# Side-chain choices in a nanobody designed against bacterial HPPK

The target, bacterial 2-amino-4-hydroxy-6-hydroxymethyldihydropteridine pyrophosphokinase (HPPK): MPVVYLGIGSNLGIREDNCLMAISLLEENGLKITKRSAMHETTPWGVRDQPKFINMAIEAETDISPLELLLLIKKIEGDMGRQPAVKWGPRVIDIDILLYGDMLLCEADLTIPHPLMQEREFVLRALSEIAPDIMHPVLGKTMKELFDAIAAVPEGQRGKK

The starting nanobody: EVQLVESGGGVVQPGRSLRLSCAASGFTISDYSMHWVRQAPGKGLEWIGNIAWTGIIIYNPSLKSLVTISRDDSTNTLYLQMNSLRAEDTAIYYCARVPRGDGFSNRLFEYFDYWGKGTLVTVSS

In silico complex, binder last:
Amino acid sequence: MPVVYLGIGSNLGIREDNCLMAISLLEENGLKITKRSAMHETTPWGVRDQPKFINMAIEAETDISPLELLLLIKKIEGDMGRQPAVKWGPRVIDIDILLYGDMLLCEADLTIPHPLMQEREFVLRALSEIAPDIMHPVLGKTMKELFDAIAAVPEGQRGKK
Amino acid sequence: EVQLVESGGGVVQPGRSLRLSCAASGFTISDYSMHWVRQAPGKGLEWIGNIAWTGIIIYNPSLKSLVTISRDDSTNTLYLQMNSLRAEDTAIYYCARVPRGDGFSNRLFEYFDYWGKGTLVTVSS
């Protein structure tokens, strides 16, 4: 069965409980959760007055296709009450596919590896906790290497406006 | 005011090369992840690739051998070099910006906060 990595985040309601509920719903729908990172609180960049995110990553095994997995994710997000708020606004839950084995996929609705994962510190931190040696299939670097490189960028440069 | 203005499109013959530009204003282009996207007539959006604020470049695997993305920080301009153009490369080409911060989506096109108006490339003999 392919090994997949998912990002899970919430910045509305009881954020930790929302992440745990998302994990439970994924399990009920056939994902075998094999690892999970700690939950990390992070600061939204775009809309300054929204609550902070809780973010984590999980490792799972599944036999459904990447597109079927995306559809399942959309269903779980909807069932948990994710509503179309203002763009970039608070969300009950986000579930994102980071990696699907070593697959390279680029469809209109789905890009794998996630095209932003290599530039998001919170993603790389969570993946370094659960799978530090997993290779990014395009960049040929491990999650730990990517995390160490981004963490070495001076704080002023990372926080420029 | 954030603006993205694509240029360099036009009618070209198959087999030729073309370089598109995206002039950015209202922000520093190297602070953001910048993306190229295209839409062929009657088709959906297709992601071409990006250059991250870290300088890391990633391409759509099906286009990797045909395109090169670069950025000139001194002119605040993003480039797309396209080689060996084919009729199927006929499309409107857009540059787009991803906001920096936490949160993201596999539905990448929904995550762009600014888009250019596009530049049309027609590959025709």

In the starting model, the binder's CDR3 lay across a site formed by target Asp96, His114, Leu116, Arg120 and Phe122, with target Trp45 and Trp88 alongside. CDR2 met target Glu119 and the C-terminal region, while the framework rested against target Cys106 and Pro115.

All the structures and binding effects described here were computed, and none was measured. Numbering runs sequentially along each chain and follows no antibody scheme. Each mutant was built on the best design so far and compared with it, and every substitution was in the binder.

## CDR3 in the central site

Phe104→Leu, in the middle of CDR3, gave a predicted gain and was kept. The phenyl ring had touched target Asp96, Leu98, His114, Phe122 and Val123. Leucine held most of these, exchanging target Leu98 for Leu116, and nearby binder Asn106 picked up target Leu70 and a hydrogen bond to the backbone of target Ile95. A smaller, branched hydrophobe may have fitted this pocket more comfortably than a flat ring.

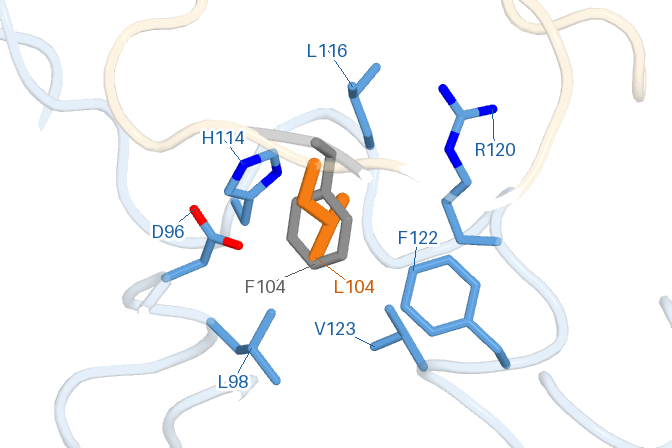
Phe104→Leu, with the old side chain in gray, the new one in orange, and target residues including His114, Leu116 and Phe122 in blue. These views use one predicted model apiece and draw its polar contacts as dashes; the text goes by what most predictions agree on, which may be fewer bonds.

With Arg100→Gly, earlier in the same loop, predicted binding was stronger, and the glycine was carried forward. Arginine had lain against target Trp45 and Arg158, hydrogen bonding to the latter's backbone. Glycine made a backbone hydrogen bond to target Trp45, and binder Gly101 paired with the main chain of target Gly159. Removing a long, positive side chain plausibly let the loop settle beside the target's basic tail.

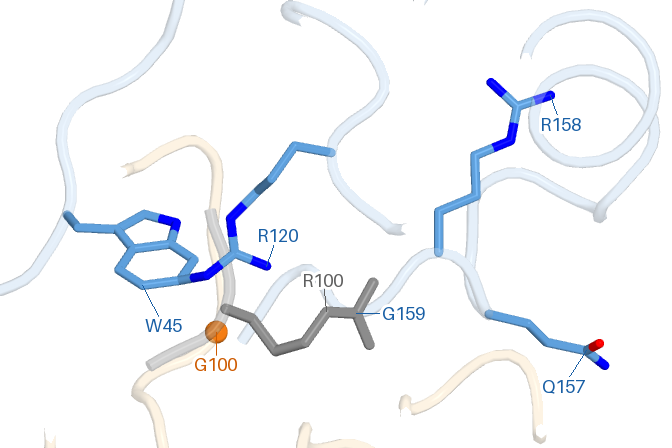
Arg100→Gly beside target Trp45, Arg158 and Gly159.

The CDR3 mutant combining Gly101→Ser, Tyr111→Thr and Phe112→Trp scored below the best design so far and was dropped. Binder residue 101 traded backbone bonds with target Trp45 and Gly159 for one with target Arg120. Threonine still reached target Leu116 but lacked tyrosine's contacts with target Trp45, Trp88 and Arg120, and binder residue 112 lost its backbone bond to target Lys87. Because the substitutions came together, none could be blamed individually.

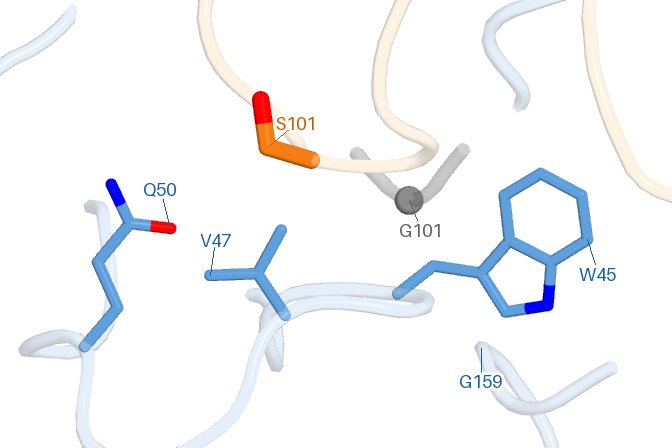
Gly101→Ser with target Trp45, Val47, Gln50 and Gly159.

Pro99→Leu, near the start of CDR3, produced a large predicted loss, so proline stayed. It had nestled against target Trp45 and Trp88 while its backbone bonded to target Arg120, which leucine only grazed. Further along, binder Gly101 and Gly103 lost backbone bonds, and binder Leu104 parted from target Leu116. That spread suggested that proline's rigid ring helped set the shape of the loop.

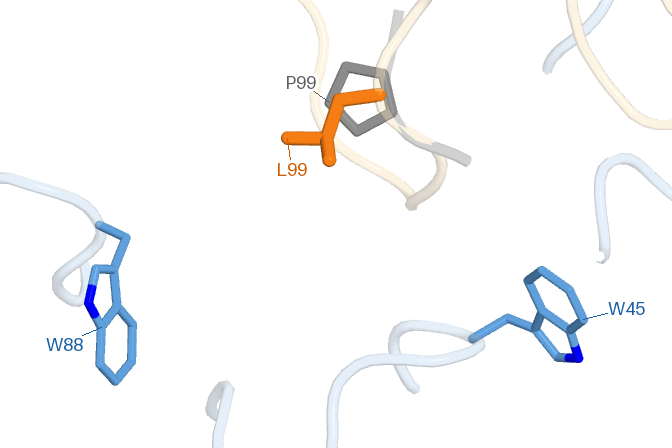
Pro99→Leu next to target Trp45 and Trp88.

Gly103→Leu, in mid-CDR3, weakened predicted binding and was discarded. The backbone bond to target Arg120 survived, and the new side chain reached target Phe53 and Trp88, but binder Pro99 and Tyr111 both lost touch with target Trp45. The added bulk may have displaced its neighbours, or the turn may have needed glycine's backbone freedom.

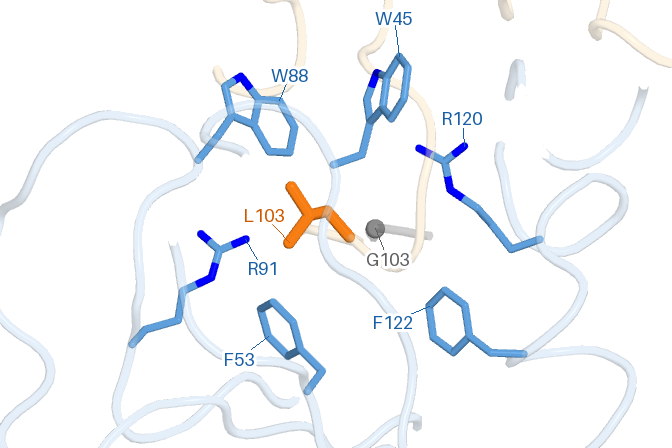
Gly103→Leu among target Trp45, Phe53, Trp88 and Arg120.

## CDR2 and the flanks of CDR3

Ala52→Gly in CDR2, together with Asn106→His and Tyr111→Leu in CDR3, scored above the best design so far, and all three were kept. Glycine made less contact with target Glu119 than alanine had. That glutamate lost its hydrogen bonds to binder Ser33 and Asn50 and gained new ones to binder Thr54 and the backbone of binder Trp53, perhaps because the missing methyl group made room.

Histidine retained contact with target Leu70 and the backbone bond to target Asp96, but gave up asparagine's bonds to the main chain of target Ile95 and Ile97. Binder Leu111 touched only target Leu116, as threonine had, so tyrosine's wider contacts were dispensable in this combination. The gain could not be assigned to any one substitution.

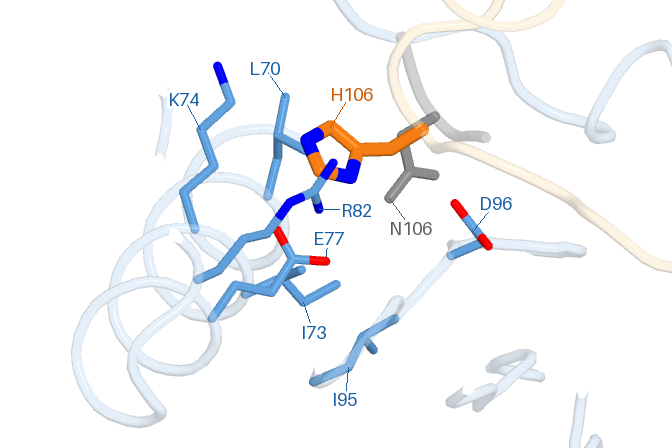
Asn106→His with target Leu70, Lys74, Ile95 and Asp96.

For Arg97→Tyr, at the base of CDR3, predicted binding was much weaker, and arginine was retained. Neither residue made lasting contact with the target, so direct contacts did not explain the result. Binder Asp31, Tyr32 and Gly100 all lost their hold on target Lys161, which hinted that the arginine supported CDR1 and CDR3 from within the nanobody.

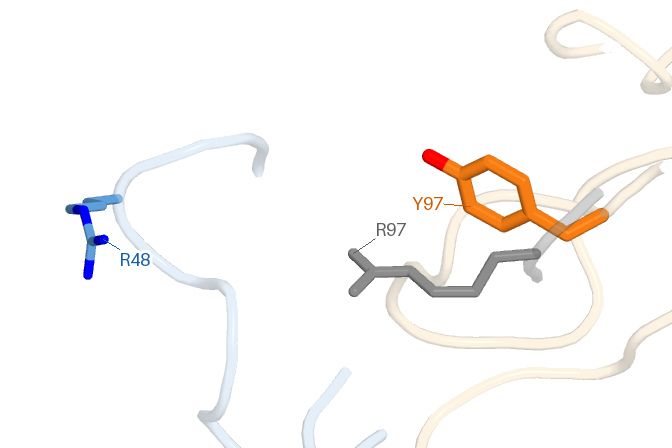
Arg97→Tyr with target Arg48.

Pro99→Leu, tried again on the updated design, gave a predicted loss and was set aside. This time leucine preserved proline's backbone bond to target Arg120 and added contacts with target Trp45, Gly46 and Trp88. However, binder Asp31, Tyr32 and Gly100 let go of target Lys161. Extra local packing apparently did not make up for a disturbed loop.

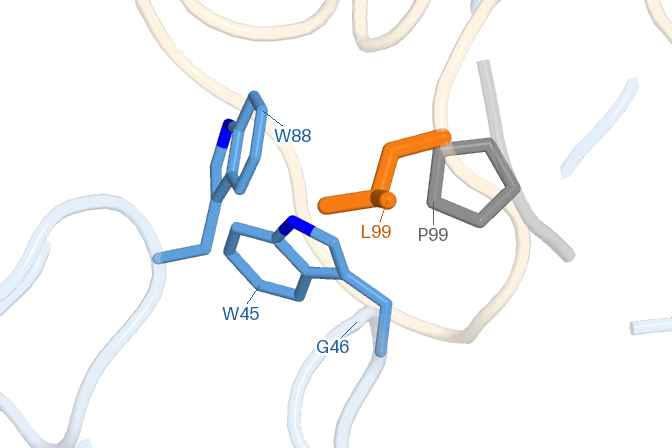
Pro99→Leu near target Trp45, Gly46 and Trp88.

The CDR2 mutant Trp53→His scored far below the best design so far and went no further. Histidine still hydrogen bonded to target Glu119 and touched target Arg158 and Gly159. It lacked tryptophan's bond to that glutamate's backbone, though, and no longer reached target Ile150 or Val153. The large indole seemed able to span a polar site and a hydrophobic patch that the smaller imidazole could not bridge.

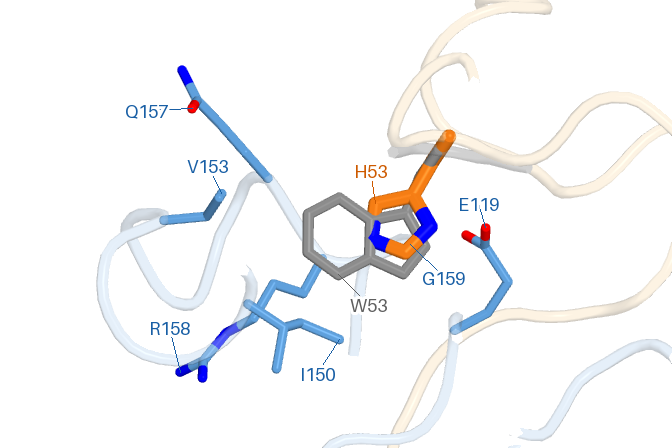
Trp53→His facing target Glu119, Ile150, Val153 and Arg158.

## Along CDR3, from the central pocket to the rim

Pro99→Trp led to weaker predicted binding and was not kept. The bulky ring only brushed target Trp88, and proline's backbone bond to target Arg120 disappeared. Binder Gly100 also lost its bond to target Lys161, and binder Asp102 its contact with target Phe122. As with leucine, altered loop geometry was a likely cause.

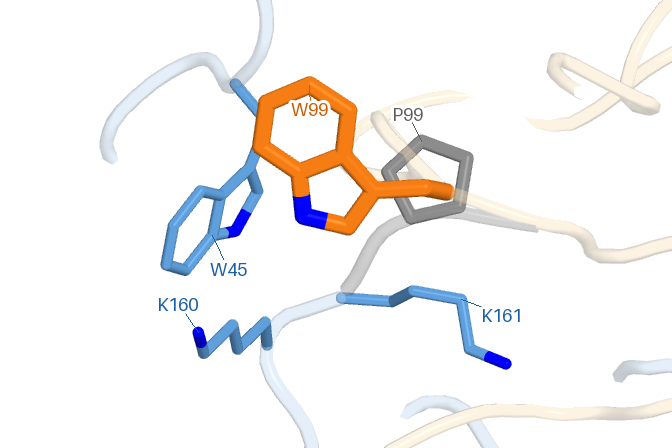
Pro99→Trp with target Trp45, Lys160 and Lys161.

Leu104→Gly brought a large predicted loss, leaving leucine in place. Its side chain had filled the space among target His114, Leu116, Phe122 and Val123, whereas glycine made only glancing contacts, mostly with charged residues. Leaving this largely hydrophobic pocket empty probably cost the loop an anchor.

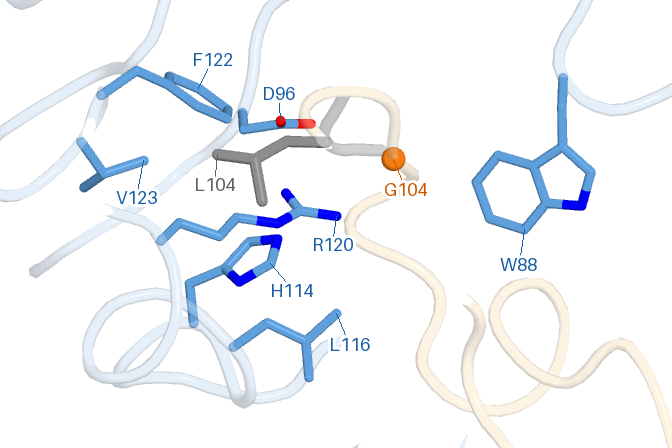
Leu104→Gly amid target His114, Leu116, Phe122 and Val123.

Val98→Phe, near the base of CDR3, scored below the best design so far and was dropped. Valine had touched only target Leu116, and phenylalanine extended to target Trp88 and Arg120 as well. Meanwhile, binder Pro99 lost its backbone bond to that arginine and binder Gly101 gained one. The ring may have crowded the arginine into a less favorable arrangement.

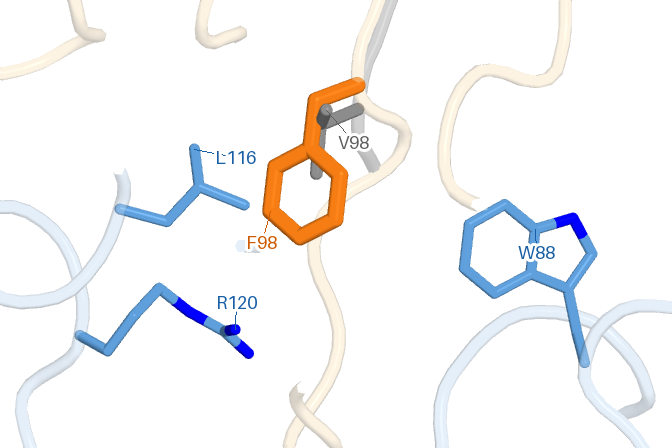
Val98→Phe beside target Trp88, Leu116 and Arg120.

After His106→Arg, predicted binding was weaker, so histidine remained. Histidine had leaned on target Leu70 and made a backbone bond to target Asp96. Arginine did neither, only skimming target Arg82, Asp96 and His114. A long cation may have been a poor match for a spot close to target Lys74 and Arg82.

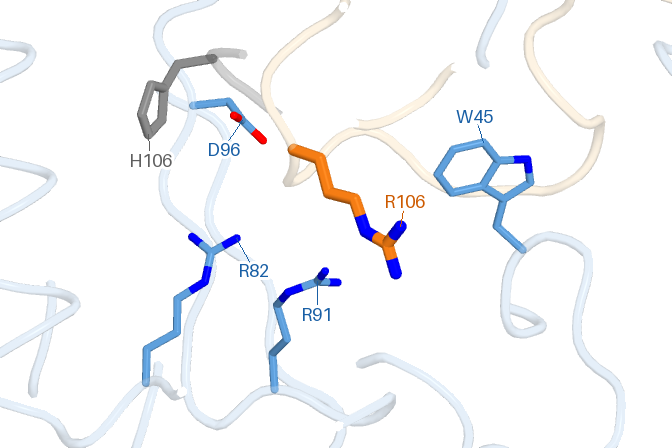
His106→Arg, with the old binder laid onto the new pose, near target Arg82, Arg91 and Asp96.

Gly100→Ser resulted in a predicted loss and was not carried forward. Glycine had paired with the main chain of target Lys161. Serine bonded to that backbone through its side chain, touched target Lys160 and made a main-chain bond with target Gly46, but binder Pro99 lost its bond to target Arg120. Since glycine outscored both arginine and serine, backbone freedom or lack of bulk probably mattered here beyond charge alone.

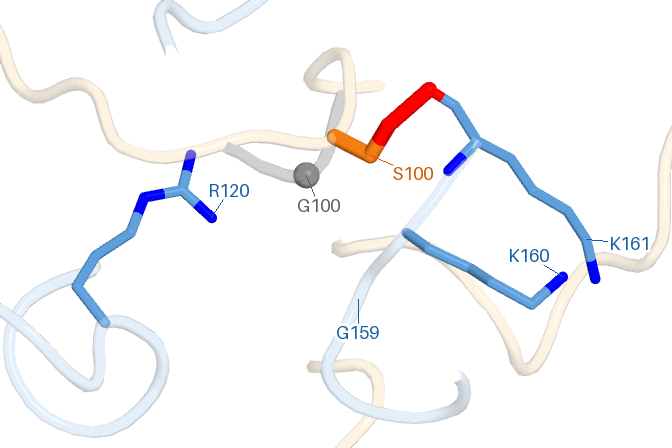
Gly100→Ser with target Arg120, Lys160 and Lys161.

Glu110→Trp, late in CDR3, scored below the best design so far and was discarded. Glutamate had made only faint contact with target Trp88, while tryptophan lay against target Lys87 and bonded to it through the backbone. Binder Asp102 lost target Phe53, and binder Arg107 exchanged one like-charged neighbour, target Lys74, for another, target Arg82. Losing a negative charge beside this basic rim may have hurt, though the contacts left the cause unclear.

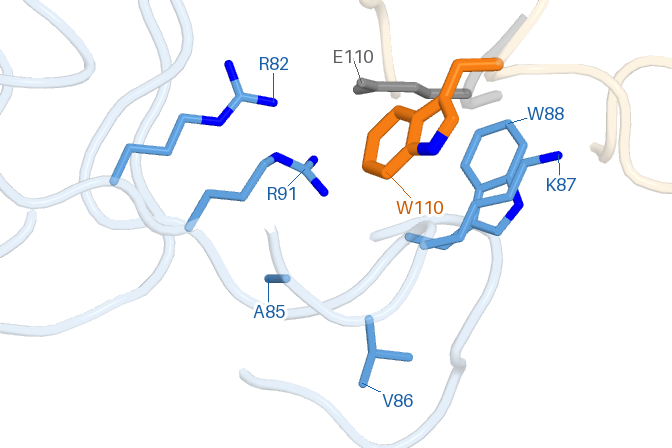
Glu110→Trp alongside target Arg82, Lys87, Trp88 and Arg91.

## The interface as a whole

The best design overall carried Ala52→Gly, Arg100→Gly, Phe104→Leu, Asn106→His and Tyr111→Leu. It scored far above the starting nanobody, and its interface was predicted with confidence.

Its sequence: EVQLVESGGGVVQPGRSLRLSCAASGFTISDYSMHWVRQAPGKGLEWIGNIGWTGIIIYNPSLKSLVTISRDDSTNTLYLQMNSLRAEDTAIYYCARVPGGDGLSHRLFELFDYWGKGTLVTVSS

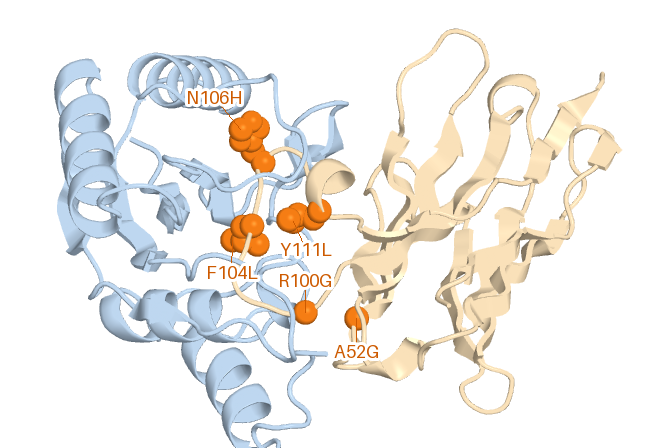
The whole final complex, with the target in pale blue, the binder in pale orange and the side chains that differ from the start as orange spheres.

The predictions favored a binder with two hydrophobic anchors. Leucine at binder position 104 suited the pocket formed by target His114, Leu116, Phe122 and Val123, outscoring phenylalanine and, by a wide margin, glycine. Tryptophan at binder position 53 linked target Glu119 to target Ile150 and Val153.

Around these, the predictions favored a CDR3 that bound largely through its backbone, with binder Arg97 at the base, a compact Val98, a rigid Pro99, and glycines at 100 and 103. Binder Gly52, His106 and Leu111 were favored as a set, with histidine also preferred to arginine at 106. The changes to avoid were stripping down either anchor, replacing that proline or the arginine at the loop's base, and adding bulk at binder positions 98, 100, 103 or 110, where new contacts came with weaker predicted binding.